The target was an unannotated protein from an unclassified Lentimonas, possibly a single domain of it.

Target sequence: MISRGDMERRIDLSAAMTASLSFDWKAASLEGSDVFYVEIDDDGGGSNLQTIDAADINSAWARETIDLSGFAFGADMKIRFNGEMSGNGDFVYLDNIVIE

Starting nanobody, numbered sequentially along the chain: QVQLQESGGGLVQPGGSLRLSCAASGSISSINDMGWYRQDPGKGRELVALISRYGRTDYAGSVKGRFTISRDNAKNTVYLEMSSLKPEDTAVYYCNAPIRESPRPLKPFWGQGTQVTVSS

The predicted pose of the binder on its target:
């Protein structure tokens, strides 16, 4: 999956005791003020899980796993991949996004 | 066991200044982004300022030009310099950082919060 803007996934964690977010990512051609955020919103407010920017330029895929313990799990949780890209072309690629 | 410890909150008059600190301790292999959030009773948590592991900063519009975030990676510490404080800045301020405690996955940790009160 390729992300060039906002992508948001609504999930219901109201019955969960624990959860983790895993995803494959690759950053290419990031420059200047290009930035990509991984965010979680637990309906009480959002928080940032990771920032990807020009300092993270890698051509190889990487997998990140984030333990979501400590958030208030509810029925309307949101995981947001939010890119602020200024140029043409692909900047951050996402694949194999798993919430379990 | 990883912990985040805030300090520097207090009571200050409008127009005053405060410096918040948050130090991470424990078995830390890496710290990702560090940030400050604030929350009034009965309201959602608001991002105030964020600093990436490489020093990129971002601010809520309501605090731009008045607050400055910085970090000292050698001390695993993030700072928030607050100036020109307004009654609207009154809140509990929390630091947050996703921290890797190898071999465990990256996990967001929160501090206990420090109260900032701006009142005459």

All structures and changes in binding described here were predicted by computation, and none was confirmed by measurement.

Were the binder to take on Arg53→Leu, the predicted result would be a loss of binding. The swap replaced a positive charge in CDR2 with a hydrophobic side chain. Neither this design nor the starting one could be placed reliably on the target, so no contact explained the difference.

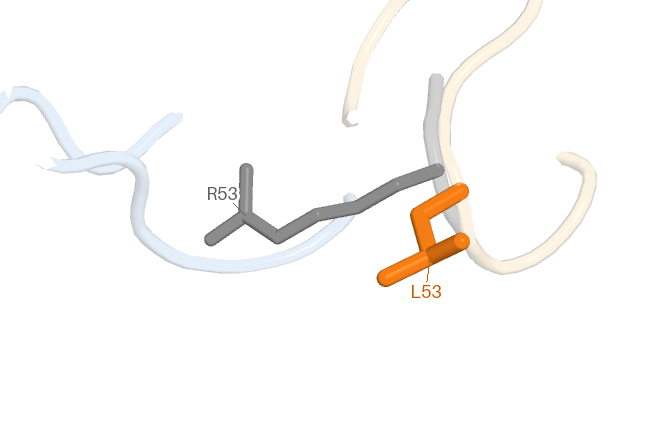
Arg53→Leu, with the old binder overlaid on the new pose, old side chain gray and new orange; target residues, blue in these close-ups, are too distant to be drawn. Here and below, any dashes link polar atoms that lie close in one sampled model; the text goes by what most predictions agree on, which may be fewer bonds.

From what the model said, Arg56→Ser/Pro105→Arg likely diminished binding. This design removed an arginine from CDR2 and added one to CDR3. Its position on the target remained uncertain, and the starting sequence stayed the running best.

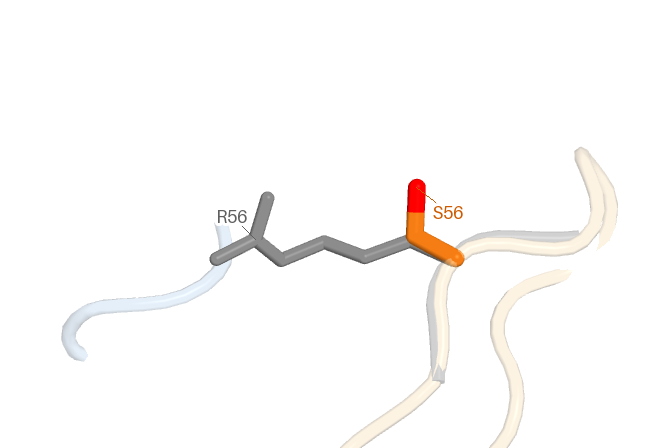
Arg56→Ser, with the old binder overlaid on the new pose and no target residue near enough to draw.

For Asp33→Val/Pro108→Glu, the computed verdict was an impaired binder. CDR1 lost a negative charge, while CDR3 gained one in place of a rigid proline. There was again no dependable pose from which to read a cause.

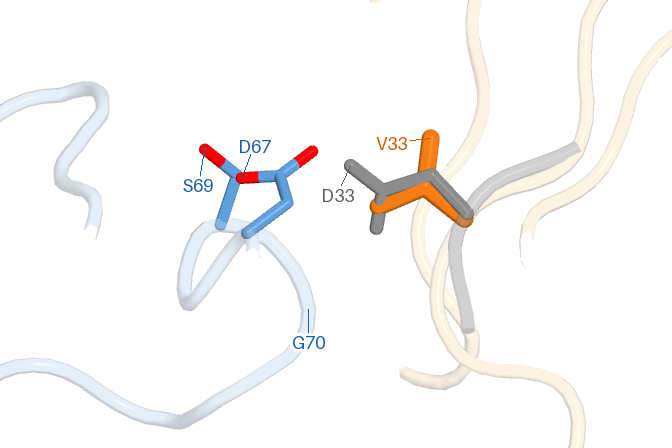
Asp33→Val, with the old binder overlaid on the new pose, near target Asp67, Ser69 and Gly70.

With Asp33→Asn/Leu50→Pro/Pro105→Glu, the binder was expected to lose affinity. The swaps touched every CDR. A proline at the start of CDR2 could have strained the backbone, but without a credible complex this was only a guess.

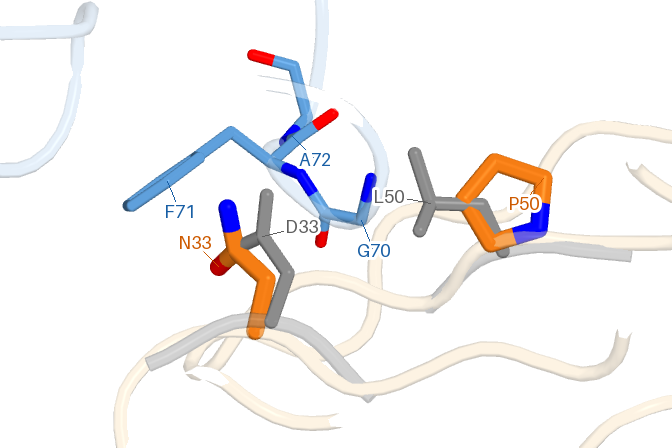
Asp33→Asn/Leu50→Pro, with the old binder overlaid on the new pose, near target Gly70, Phe71 and Ala72.

According to the model, Tyr54→Met likely weakened binding. A flexible chain replaced an aromatic ring and its hydroxyl in CDR2. The binder still found no convincing site, leaving the decline unexplained.

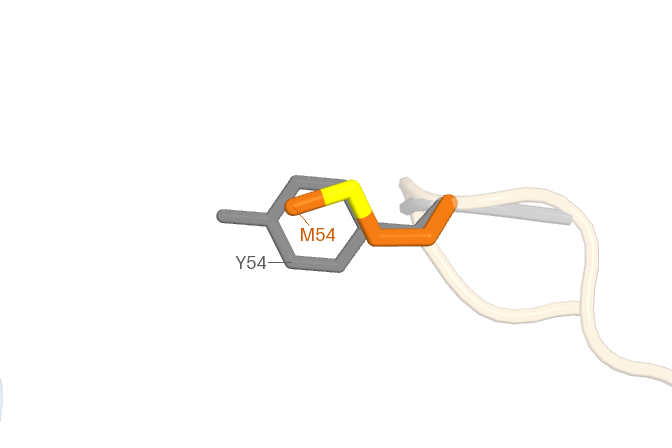
Tyr54→Met, with the old binder overlaid on the new pose and no target residue within drawing range.

The predicted verdict on Asp58→Arg was a greatly improved binder. With this charge reversal in CDR2, the nanobody settled into a well-defined pose. Arg58 lay against target Tyr37 and formed a salt bridge with target Glu39, both on strands. The original aspartate would probably have been repelled by that glutamate, whereas arginine offered the opposite charge and a long side chain to rest on the ring. This design became the running best.

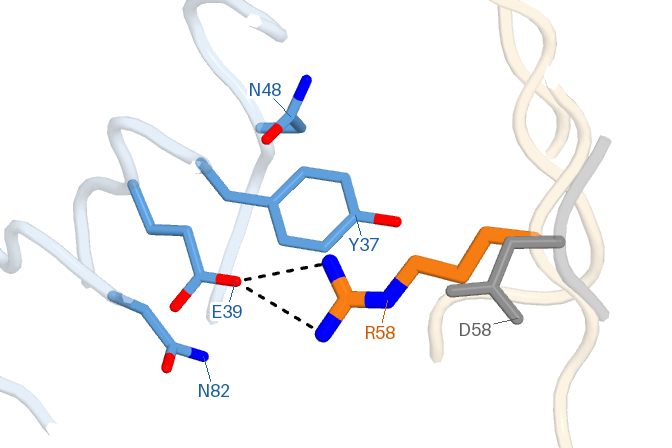
Asp58→Arg beside target Tyr37, Glu39, Asn48 and Asn82.

Adding Arg53→Lys/Leu106→His to it gave a predicted loss of binding. Arg53 had formed a salt bridge with target Asp56, which lysine only grazed. In CDR3, Leu106 had rested on target Ile66 and made backbone hydrogen bonds with target Thr65 and Asp67, and histidine kept only the link to Asp67. Binder Arg100 also lost its salt bridge to target Glu64, and binder Lys107 its hydrogen bond to target Ser69. A more polar residue may have sat poorly on this strand, though either swap could have been responsible.

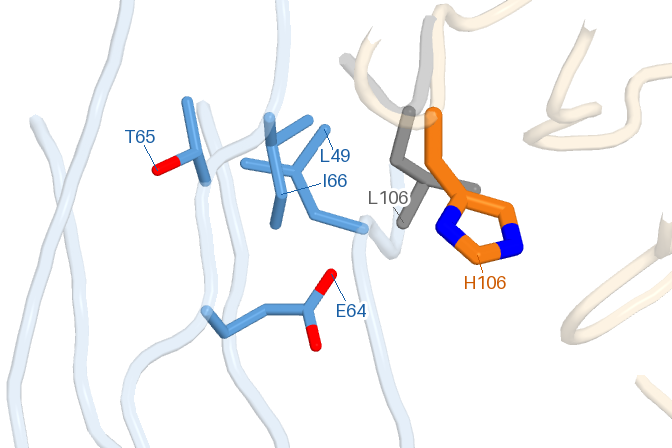
Leu106→His beside target Leu49, Glu64, Thr65 and Ile66.

In the model, Tyr54→Leu/Pro98→Met likely enhanced binding. Leucine gave up the tyrosine's hydrogen bond to target Asp56 but spread its contact from target Ala55 to Asp53 and Ala54. In CDR3, Pro98 had hardly reached target Leu49, while the longer methionine packed against it. Binder Asn32 also engaged target Gln50 and Thr51, and binder Arg56 paired with target Glu84, although a salt bridge from binder Arg45 to target Asp42 was among the contacts lost. Better hydrophobic packing plausibly outweighed the losses, and both swaps entered the running best.

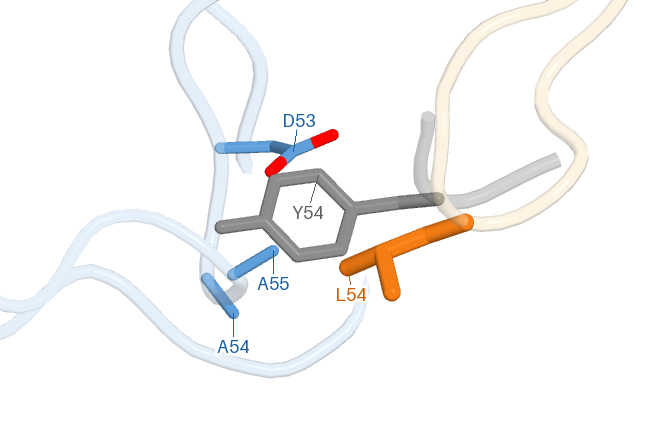
Tyr54→Leu, with the old binder overlaid on the new pose, beside target Asp53, Ala54 and Ala55.

On Met98→Leu, the computed verdict was a severely impaired binder. Methionine had packed against target Leu49, but with leucine the complex could no longer be modelled with confidence. Since both are hydrophobic, shape was the likely issue. The site seemed to tolerate a compact proline or a slender, flexible methionine, but not a branched leucine.

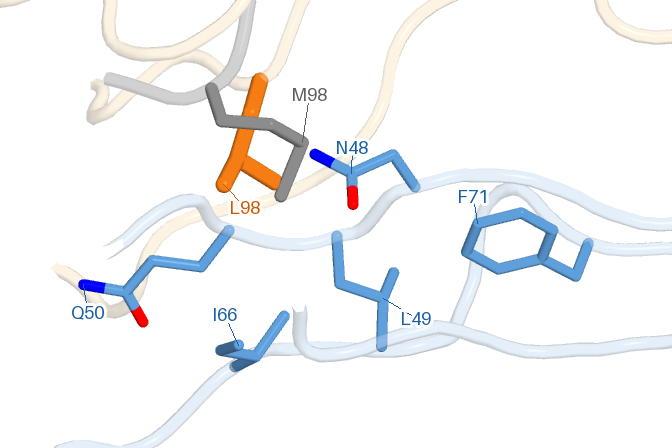
Met98→Leu among target Asn48, Leu49, Gln50, Ile66 and Phe71.

Were the running best to take on Leu50→Tyr/Arg100→Lys, the expected result would be a large loss of binding. Tyrosine kept the leucine's contact with target Asn48 and added a hydrogen bond to its backbone, while lysine preserved the salt bridge to target Glu64. Elsewhere, binder Arg56 traded its salt bridge with target Glu84 for contact with target Ser33, and binder Asp33 replaced Asn32 against target Gln50. These modest changes did not account for so steep a fall.

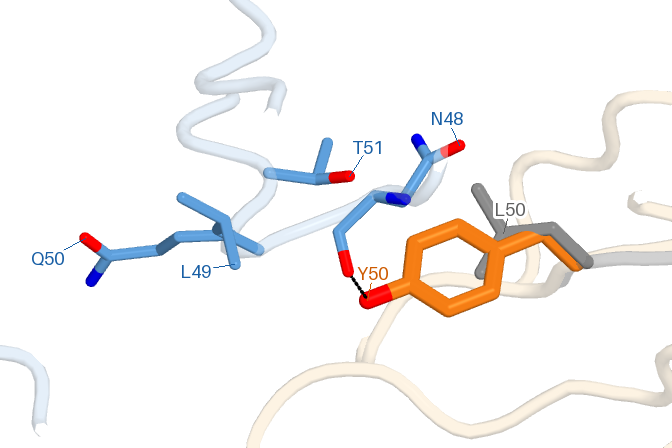
Leu50→Tyr beside target Asn48, Leu49, Gln50 and Thr51.

From what the model said, Met98→Phe/Pro108→His likely diminished binding sharply. Before these CDR3 swaps, Met98 had met target Leu49 and Pro108 had lain against target Asp67 and Phe71. Afterwards, no reliable pose remained. A bulky ring at position 98 would fit the shape problem suggested by leucine, but the histidine could also have contributed.

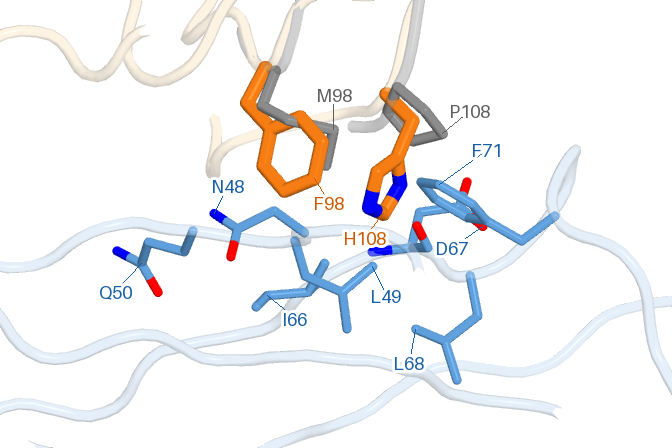
Met98→Phe/Pro108→His, overlaid on the earlier design's pose, among target Asn48, Leu49, Gln50, Ile66, Asp67, Leu68 and Phe71.

Asn32→Ile/Arg104→Thr/Pro108→Tyr received a predicted verdict of much weaker binding, and its placement became uncertain. In CDR1, Asn32 had touched target Gln50 and hydrogen-bonded to the backbone of target Thr51, a bond that isoleucine's side chain cannot make. In CDR3, Arg104 had lain along target Arg63, Glu64 and Thr65, despite sharing Arg63's charge. Any relief from removing that repulsion was apparently outweighed, perhaps by lost contacts or by crowding where Pro108 had met target Phe71.

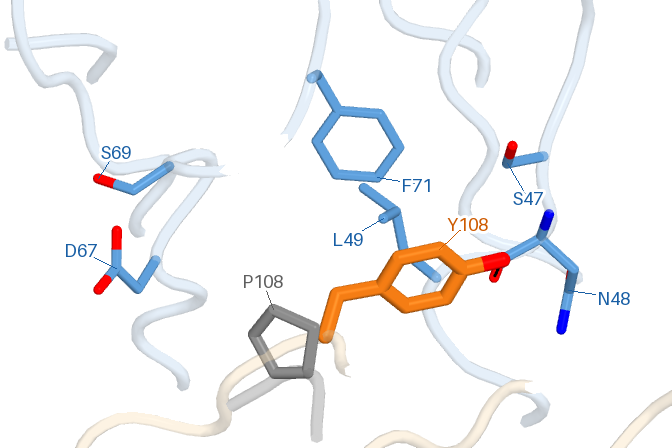
Pro108→Tyr among target Ser47, Asn48, Leu49, Asp67, Ser69 and Phe71.

Taking on Arg53→Lys alone was predicted to cost the binder affinity. In the running best, Arg53 only brushed target Asp53, Ala55 and Asp56. Lysine formed salt bridges with both aspartates, and binder Asp33 gained contact with target Gln50. The contacts therefore did not explain the outcome, a reminder that extra salt bridges need not make a better design.

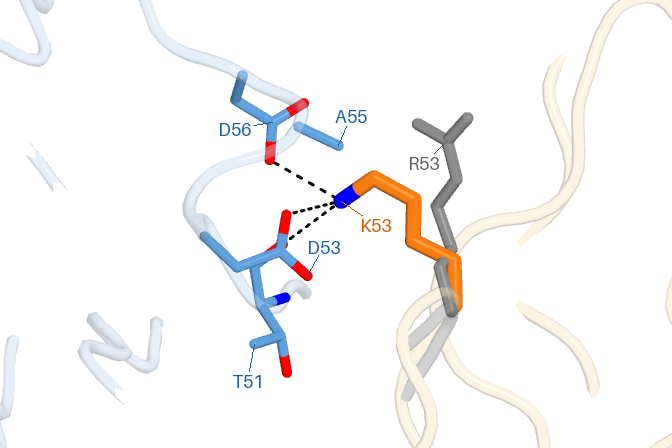
Arg53→Lys beside target Thr51, Asp53, Ala55 and Asp56.

The model indicated that Asp33→Val/Arg58→Lys likely weakened binding greatly, leaving no trustworthy pose. Binder Asp33 had hydrogen-bonded to target Asn48 and to both the side chain and backbone of target Thr51, which valine's side chain cannot do. Arg58 had combined its contacts to target Tyr37 and Glu39 with a hydrogen bond to target Asn48. Lysine kept the charge but lacked arginine's broad, flat hydrogen-bonding group. Either loss might have been enough.

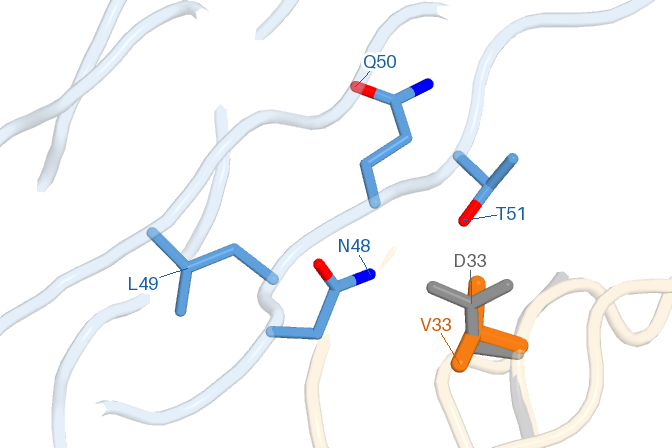
Asp33→Val, overlaid on the earlier design's pose, beside target Asn48, Leu49, Gln50 and Thr51.

For Pro105→Gly/Pro108→Thr, the computed verdict was an impaired binder. Glycine nearly lost the contact that Pro105 had made with target Thr65, and threonine kept target Phe71 but let go of Asp67. Framework Arg45 gained links to target Asp42 and Gly44, while binder Asn32 lost its hold on target Gln50 and Thr51. Removing both prolines may have left CDR3 more flexible as well as less closely packed.

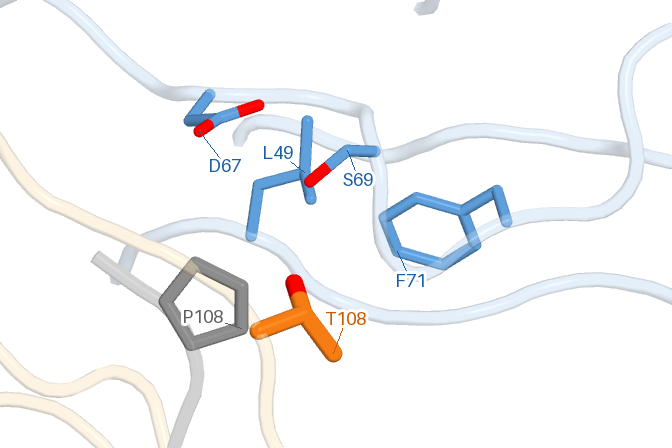
Pro108→Thr beside target Leu49, Asp67, Ser69 and Phe71.

With Asp33→Leu, the expected result was a large loss of binding. The aspartate's hydrogen bonds to target Asn48 and Thr51 had no counterpart in leucine, and the pose became unreliable. Because this swap stood alone, it showed that the predicted interface was sensitive to position 33, probably because this polar patch needed a hydrogen-bond acceptor.

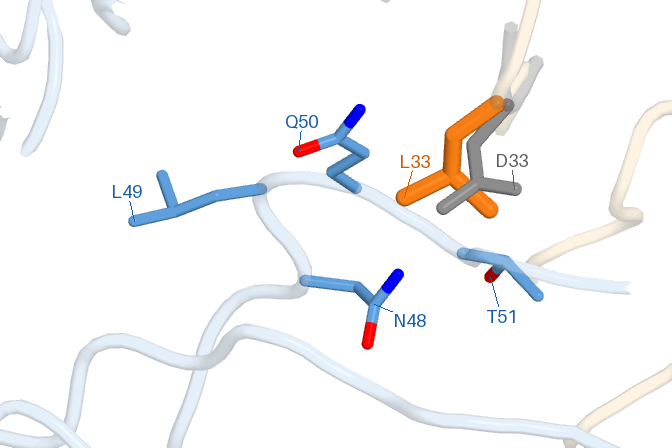
Asp33→Leu, overlaid on the earlier design's pose, beside target Asn48, Leu49, Gln50 and Thr51.

By the model's account, Arg58→Ile likely diminished binding severely. Isoleucine still touched target Tyr37, but the salt bridge to Glu39 and the hydrogen bond to Asn48 were gone. The binder shifted, with its Leu54 leaving target Ala54 and its Arg104 leaving target Arg63. Packing on the ring alone seemed insufficient to replace arginine.

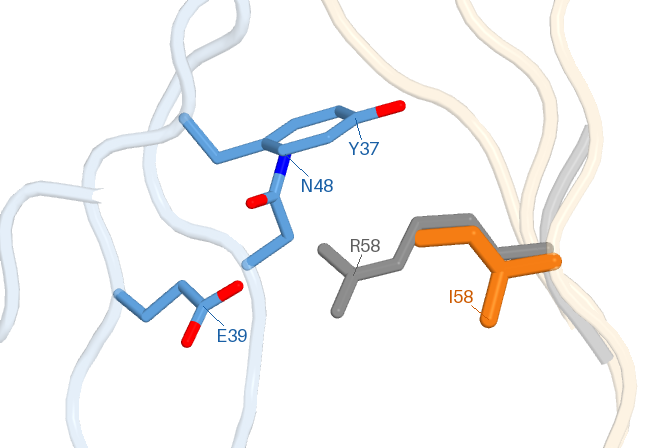
Arg58→Ile beside target Tyr37, Glu39 and Asn48.

The predicted verdict on Leu50→Asn/Leu54→His/Pro105→His was an improved binder. Asn50 kept contact with target Asn48, now as a polar neighbor, and His105 rested on target Thr65 as proline had. His54 gave up target Asp53 and Ala54 but held Ala55 and restored the hydrogen bond to Asp56 once made by tyrosine. Binder Arg56 moved from target Glu84 to Gly32 and Ser33, and binder Asp33 took over target Gln50 as Asn32 withdrew. A better polar match along CDR2 may have helped, though no single swap could be credited. This design became the running best.

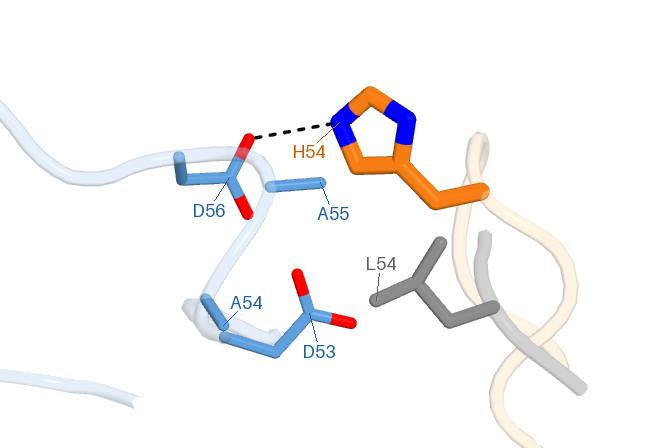
Leu54→His beside target Asp53, Ala54, Ala55 and Asp56.

That design was the best overall, with a confidently modelled interface and far better predicted binding than the start. Relative to the starting nanobody, it carried Leu50→Asn/Tyr54→His/Asp58→Arg/Pro98→Met/Pro105→His.

Final sequence: QVQLQESGGGLVQPGGSLRLSCAASGSISSINDMGWYRQDPGKGRELVANISRHGRTRYAGSVKGRFTISRDNAKNTVYLEMSSLKPEDTAVYYCNAMIRESPRHLKPFWGQGTQVTVSS

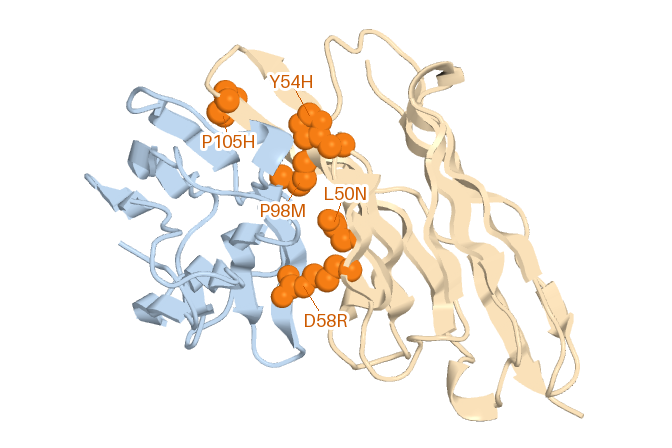
The whole final complex, with the target pale blue, the binder pale orange and side chains that differ from the start as orange spheres.

Against this target, the predictions favored a binder that met acidic residues with arginines and fitted closely along the exposed strands. The clearest preferences came from single swaps. Binder position 58 called for arginine to span target Tyr37, Glu39 and Asn48. Position 33 favored aspartate for hydrogen bonds to target Asn48 and Thr51, and position 98 favored an unbranched methionine against target Leu49. At position 53, near target Asp56, arginine was preferred to lysine.

Other preferences rested on combined swaps or on the final model. In CDR2, these were a modest polar residue at position 50, a side chain at 54 able to pack on target Ala55 and perhaps bond to Asp56, and Arg56 opposite target Asp53. In CDR3, Arg100 paired with target Glu64, Arg104 and Leu106 bonded through their backbones to the strand carrying target Thr65 and Asp67, and Leu106 covered target Ile66. Binder Pro108 and framework Trp110 packed against target Phe71, while the binder's framework Tyr37 met target Ser47 and Asn48.

The predictions argued against acidic or purely hydrophobic residues at binder position 58, hydrophobic ones at 33, and branched or bulky ones at 98. Every design that replaced Pro108 or exchanged an arginine for lysine also fared worse, although most of those carried other swaps as well.